Q: The target is a bacterial transcriptional repressor, with this sequence: MERSTRQRRAIREAFLEADRPLSPQEVLELAKKRVPSLGLATVYRTLKGLVEEGFLTPVALPGEPPRYERAGRGHHHHFLCRHCGRVYELFGCDLLESALPPGFQAEGHEVTVYGRCPECYSQAG

The starting minibinder is: QDELKEIARRQVEEALRRFPDGTEVRMYMRLRSVNGNLYDIFAYTDEDGNIEVYVEEVSEEEQ

A: Every structure and binding outcome here is a computed estimate, plausible but not measured.

Q: What does M29N/L31H do to the binder?

A: The design is predicted to bind about as tightly as the start, which remains the baseline. Both swaps sit in the binder's first strand. M29 packs against the target's L96 and H109, whereas N29 hydrogen-bonds to H109. L31 touches the target's L100, F104 and A106, and H31 keeps only L100. The new polar bond may offset the lost hydrophobic packing.

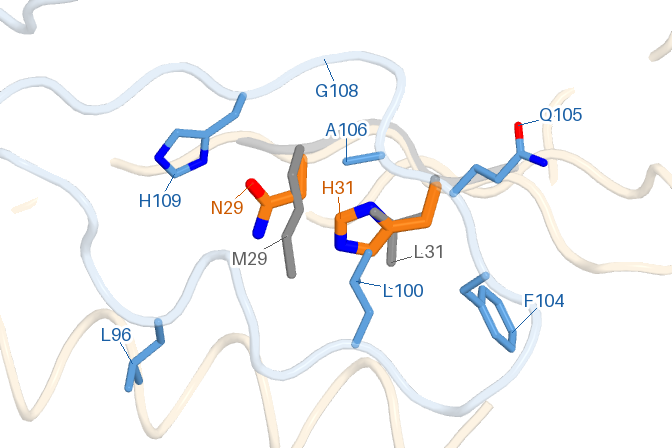
L31H and M29N near the target's L96, L100, F104 and H109, with old side chains gray, new ones orange and target residues blue. Here and below, any dashes link polar atoms that lie close in one sampled model; some don't hold up in repeat predictions, and the text doesn't count them.

Q: What about I7V/M27E/E56K?

A: Tighter binding is predicted, and this becomes the baseline. In the first strand, E27 keeps methionine's packing against the target's H109 and V111 and adds a hydrogen bond to H109, a natural partner for a carboxylate. In the helix, the shorter V7 still meets the target's P101 but gives up A99. Position 56, in the third strand, has no lasting target contact either way. The new bond is a plausible cause, though no swap is isolated.

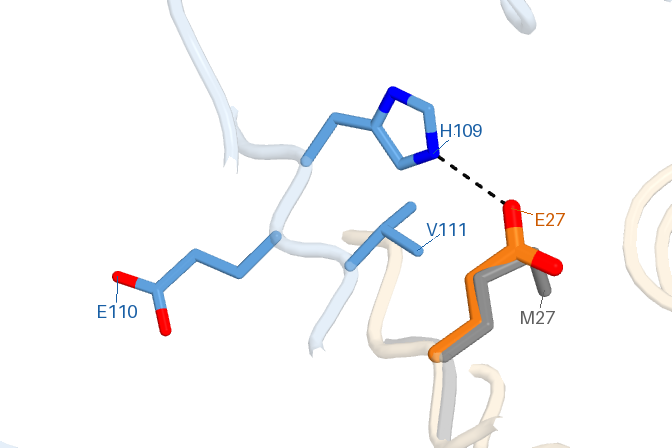
M27E beside the target's H109, E110 and V111.

Q: How does R30Y/L31P fare?

A: It is predicted to bind far more weakly and is dropped. In the baseline, R30 pairs its backbone with the target's E107 and G108, while L31 rests on L100, F104 and A106. The variant has no reliable modelled placement, so its contacts are unknown. Proline lacks a backbone NH and fits poorly within a strand, so it may disrupt the pairing, although the tyrosine could contribute too.

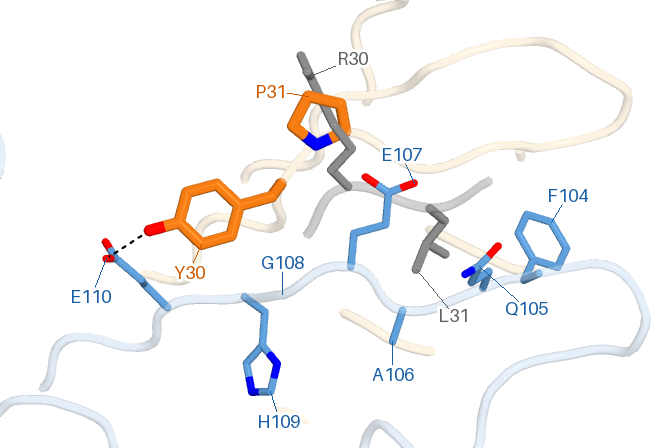
R30Y and L31P along the target's F104 to E110.

Q: And Q11H/A15I/E24F?

A: This design is predicted to bind more tightly and replaces the baseline. In the helix, A15 only grazes the target's L95, while the larger I15 reaches V111, a good hydrophobic match. H11 loses glutamine's packing and backbone hydrogen bond with the target's L95 and just brushes H109. At the start of the first strand, F24 trades a salt bridge with the target's R82 for packing against it, keeping the Y114 contacts. Better filling at 15 may outweigh the losses, but the swaps share the credit.

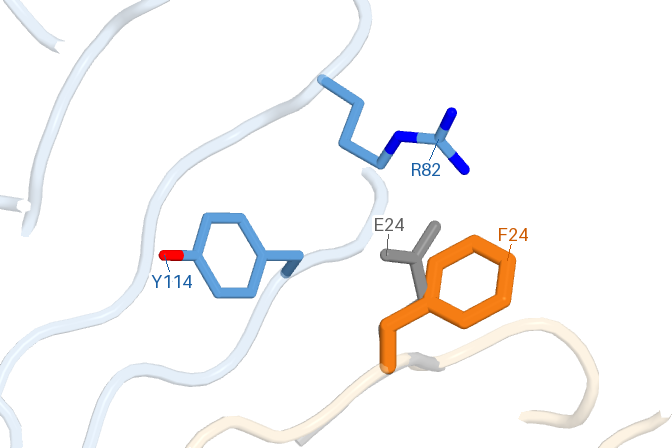
E24F beside the target's R82 and Y114.

Q: What happens with R26Q/L31M?

A: Predicted binding is essentially unchanged, so the baseline stays. Q26 preserves arginine's backbone bond to the target's T112 and its packing on Y114, and adds a hydrogen bond to Y114. M31 holds the target's L100 and A106 but loses F104. Elsewhere, the binder's E3 meets the target's P101, and the binder's R18 bonds to the backbone of F91. These gains bring no net advantage.

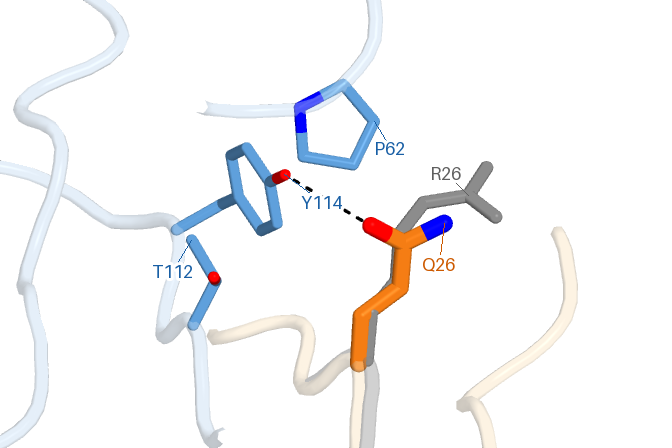
R26Q with the target's P62, T112 and Y114.

Q: Where does V7I/E14L/I15F lead?

A: To weaker predicted binding, so it is set aside. All these swaps are in the helix. I7 touches the target's P101 as valine does, and L14 reaches L95 where glutamate has no stable contact. F15 extends beyond the target's V111 to H77, C93 and V113. The added contacts don't explain the decline, though the bulky ring might fit with some strain.

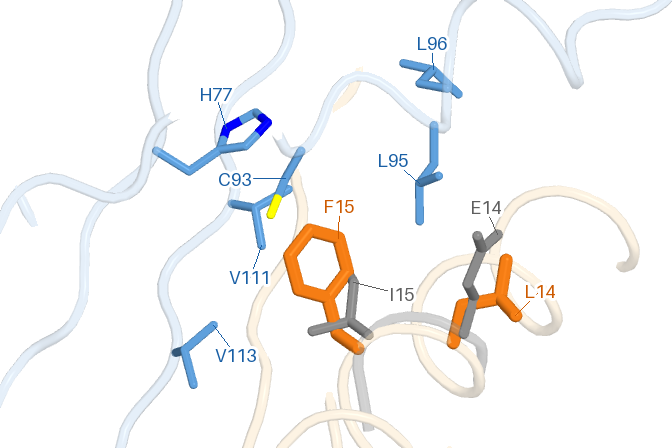
I15F and E14L among the target's H77, C93, L95, V111 and V113.

Q: What is the effect of H11T/V34E?

A: The design is expected to bind much like the baseline, which is kept. In the helix, a faint contact between H11 and the target's H109 gives way to a faint one between T11 and L96. In the loop after the first strand, E34 retains valine's packing and backbone bond with the target's G103. A backbone bond can survive quite different side chains, which may explain the tolerance.

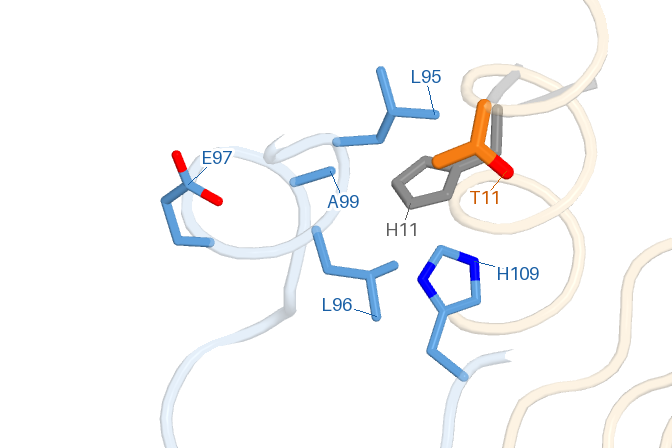
H11T near the target's L95, L96 and H109.

Q: And R26S/S33L?

A: Again, predicted binding holds level and nothing is carried forward. The small S26 keeps the backbone bond to the target's T112 but no longer reaches Y114. L33 adds the target's G103 to serine's contact with F104. Other contacts shift both ways: the binder's R18, R30 and V34 gain some, while its M29 loses the target's H109 and its L31 loses F104. The changes seem to cancel.

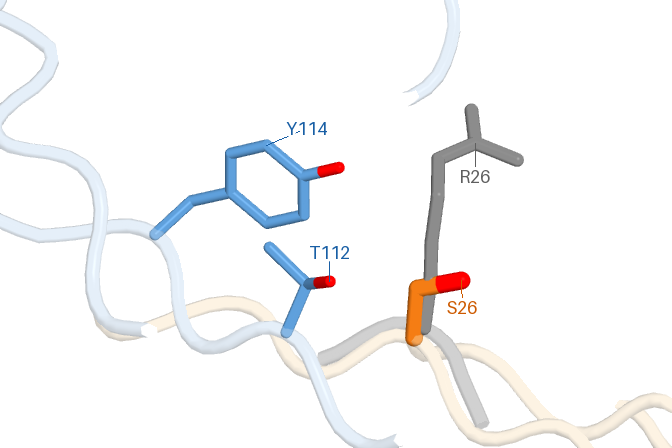
R26S beside the target's T112 and Y114.

Q: What does R30P/R32H give?

A: It is predicted to bind more weakly, and the baseline stands. P30 keeps the backbone bond to the target's E107 but loses the one to G108, as fits a residue with no NH to donate. H32 keeps the backbone bond to the target's Q105 and hydrogen-bonds to Q105 and E107, but arginine's salt bridge with E107 is gone. The binder's V7 also leaves the target's P101. New packing along the strand apparently cannot compensate.

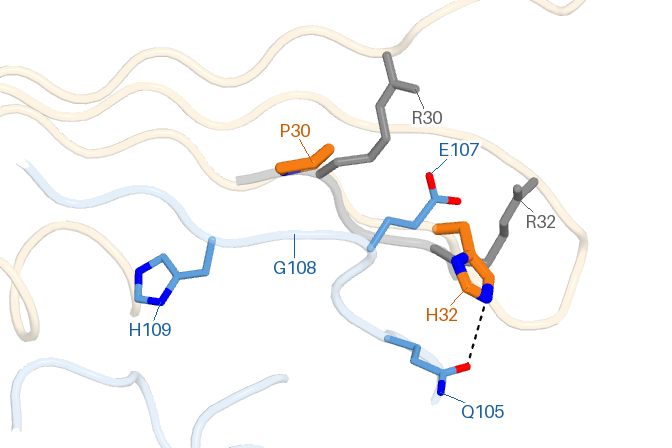
R32H and R30P opposite the target's Q105, E107, G108 and H109.

Q: How about F24E/V34K?

A: The prediction is for tighter binding, making this the new baseline. E24 restores the salt bridge with the target's R82 and keeps the Y114 contacts, while K34 meets the target's G103 just as valine does. The binder's I15 gains the target's C93 and its Y28 packs on E110, although its M29 loses H109. Charge pairing probably suits R82 better than a ring does, suggesting that E24F was a passenger earlier, but K34 may also help.

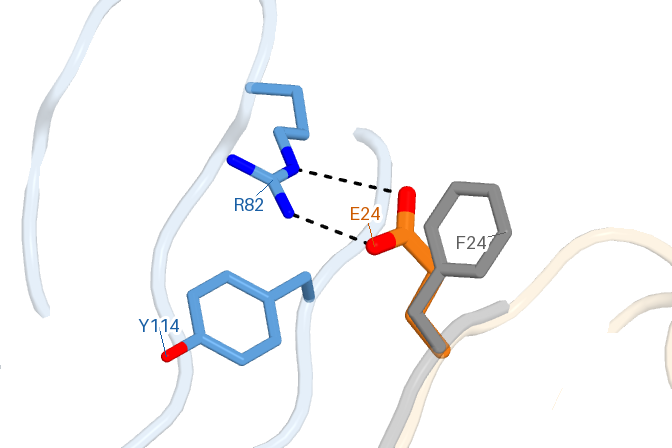
F24E beside the target's R82 and Y114.

Q: What comes of D2S/Y28F/E60P?

A: There is no clear change in predicted binding, and the swaps are not kept. Positions 2 and 60, near the binder's ends, make no steady target contact before or after. In the first strand, F28 keeps the backbone bond to the target's E110 but loses tyrosine's packing there. The binder's R30 gains packing on the target's G108, while its I15 loses C93.

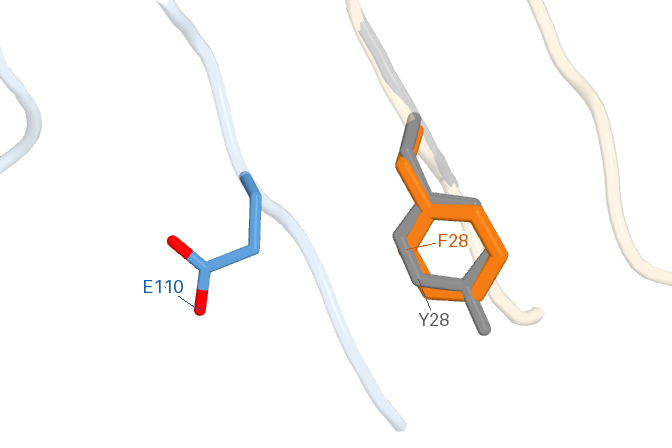
Y28F beside the target's E110.

Q: And Y28F/E61D?

A: This is also predicted to bind on a par with the baseline, which stays. F28 again keeps only the backbone bond to the target's E110, and the binder's R30 packs on G108. Neither acid at 61, in the binder's tail, holds on to the target. Tyrosine's hydroxyl appears dispensable.

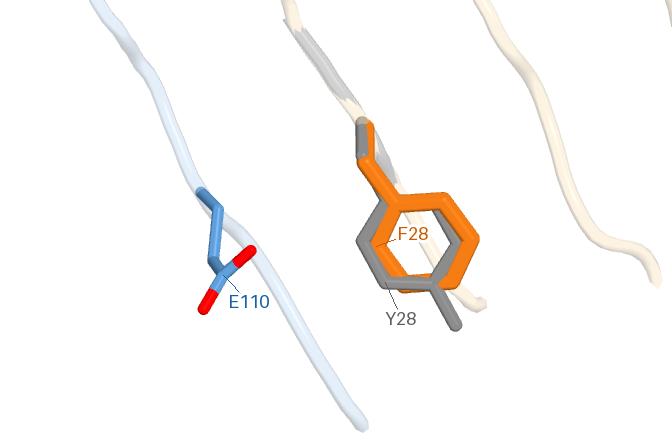
Y28F with the target's E110.

Q: What does E3I/F19V/K34I do?

A: Binding is predicted to weaken, so the design is discarded. In the loop after the helix, F19 lies against the target's F79, L90 and V113, whereas V19 scarcely reaches V113. I3 still touches the target's P101, and I34 retains the G103 contacts. The likeliest cause is that valine is too short to cover the hydrophobic patch, though the swap is not tested alone.

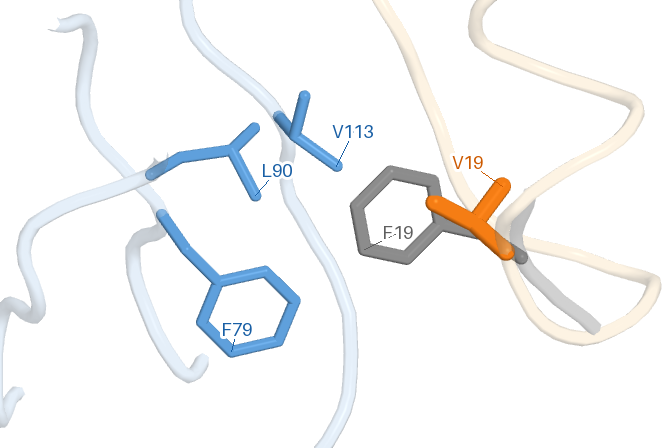
F19V facing the target's F79, L90 and V113.

Q: How does Y28F/N35D/E57K compare?

A: Its predicted binding roughly matches the baseline, so it is not adopted. F28 once more gives up packing on the target's E110 while keeping the backbone bond, and the binder's R30 picks up G108. Loop position 35 and third-strand position 57 have no lasting target contact, which may be why altering their charges matters little.

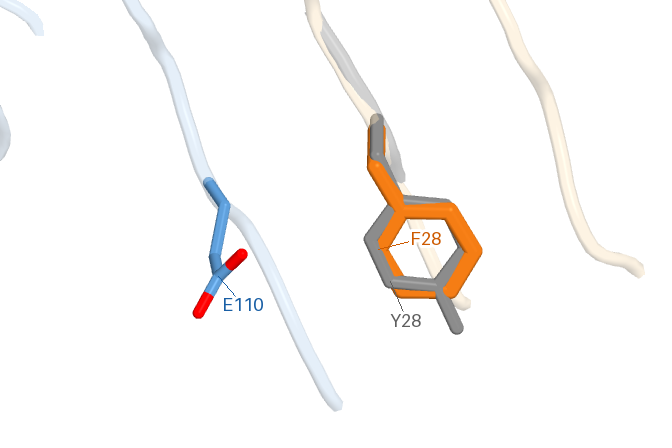
Y28F next to the target's E110.

Q: And Y28F/Y54E?

A: The baseline stays, with predicted binding about the same. F28 loses the packing but keeps the backbone bond with the target's E110. Position 54, in the third strand, makes no steady target contact as either tyrosine or glutamate, so even this large chemical change seems tolerated.

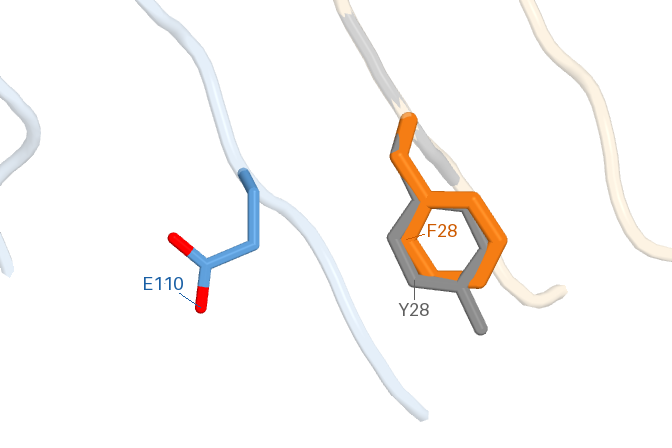
Y28F opposite the target's E110.

Q: What about R26T/R32F/Y39L?

A: It is predicted to bind more weakly and is not kept. T26 loses packing on the target's Y114, and F32 touches E107 but cannot form the salt bridge. Both keep their backbone bonds. In the second strand, L39 still meets the target's F104, while the binder's V7 shifts from the target's P101 to L95 and A99. Since the design with S26 loses the Y114 contact without evident cost, and both designs lacking R32 decline, the salt bridge is a reasonable suspect.

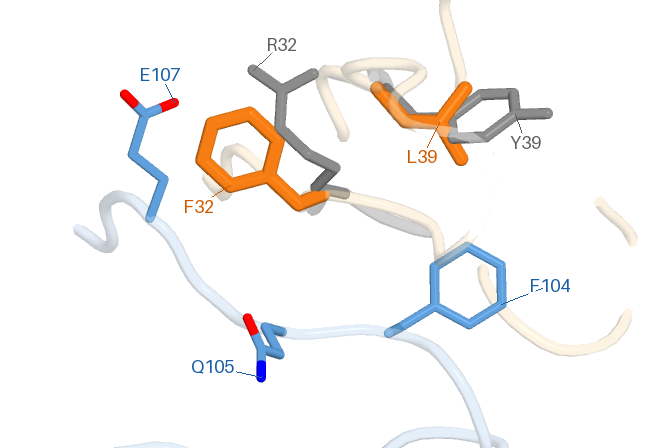
R32F and Y39L near the target's F104, Q105 and E107.

Q: What happens with V7L/E27K?

A: Weaker binding is predicted, leaving the baseline in place. L7 adds the target's A99 and L100 to P101, but K27 loses H109 and keeps only V111. In the baseline, the binder's H11 by now bonds to the backbones of the target's C93 and D94. Those bonds vanish, as does the binder's I15 contact with C93, despite new packing on L95 and L96. Lysine may suit H109 poorly, and leucine may nudge the helix aside.

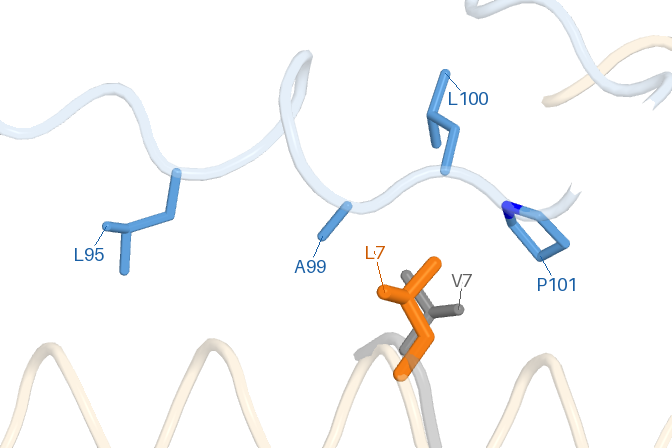
V7L among the target's L95, A99, L100 and P101.

Q: Which design is best overall?

A: The baseline reached with F24E/V34K, which carries I7V/Q11H/A15I/M27E/V34K/E56K relative to the start. It is predicted to bind far more tightly than the start, with a confidently modelled interface. Its sequence is: QDELKEVARRHVEEILRRFPDGTEVREYMRLRSKNGNLYDIFAYTDEDGNIEVYVKEVSEEEQ

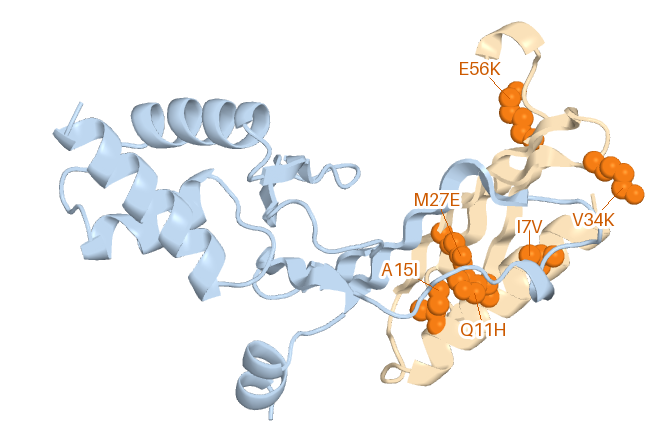
The final complex, with the target pale blue, the binder pale orange and side chains that differ from the start as orange spheres.

Q: What does this target want from a binder?

A: The predictions favor an unbroken strand, binder positions 24 to 34, pairing its backbone with the target from Y114 back to G103. Along it, they favor glutamate at 24 for the target's R82, glutamate at 27 for H109, and arginine at 32 for E107. Positions 26, 28 and 34 appear more forgiving.

Hydrophobic side chains complete the modelled interface: the binder's F19 on the target's F79, L90 and V113, its I15 on C93 and V111, its L4 and V7 on P101, and its L31 on L100 and A106. The binder's H11 and R18 add hydrogen bonds to the backbone of the target's F91 to D94 loop.

The predictions argue against proline in the pairing strand, a small residue at 19, lysine at 27, losing the positive charge at 32, and extra bulk at 7 or 15. Because the swaps come in groups, each of these preferences is an inference.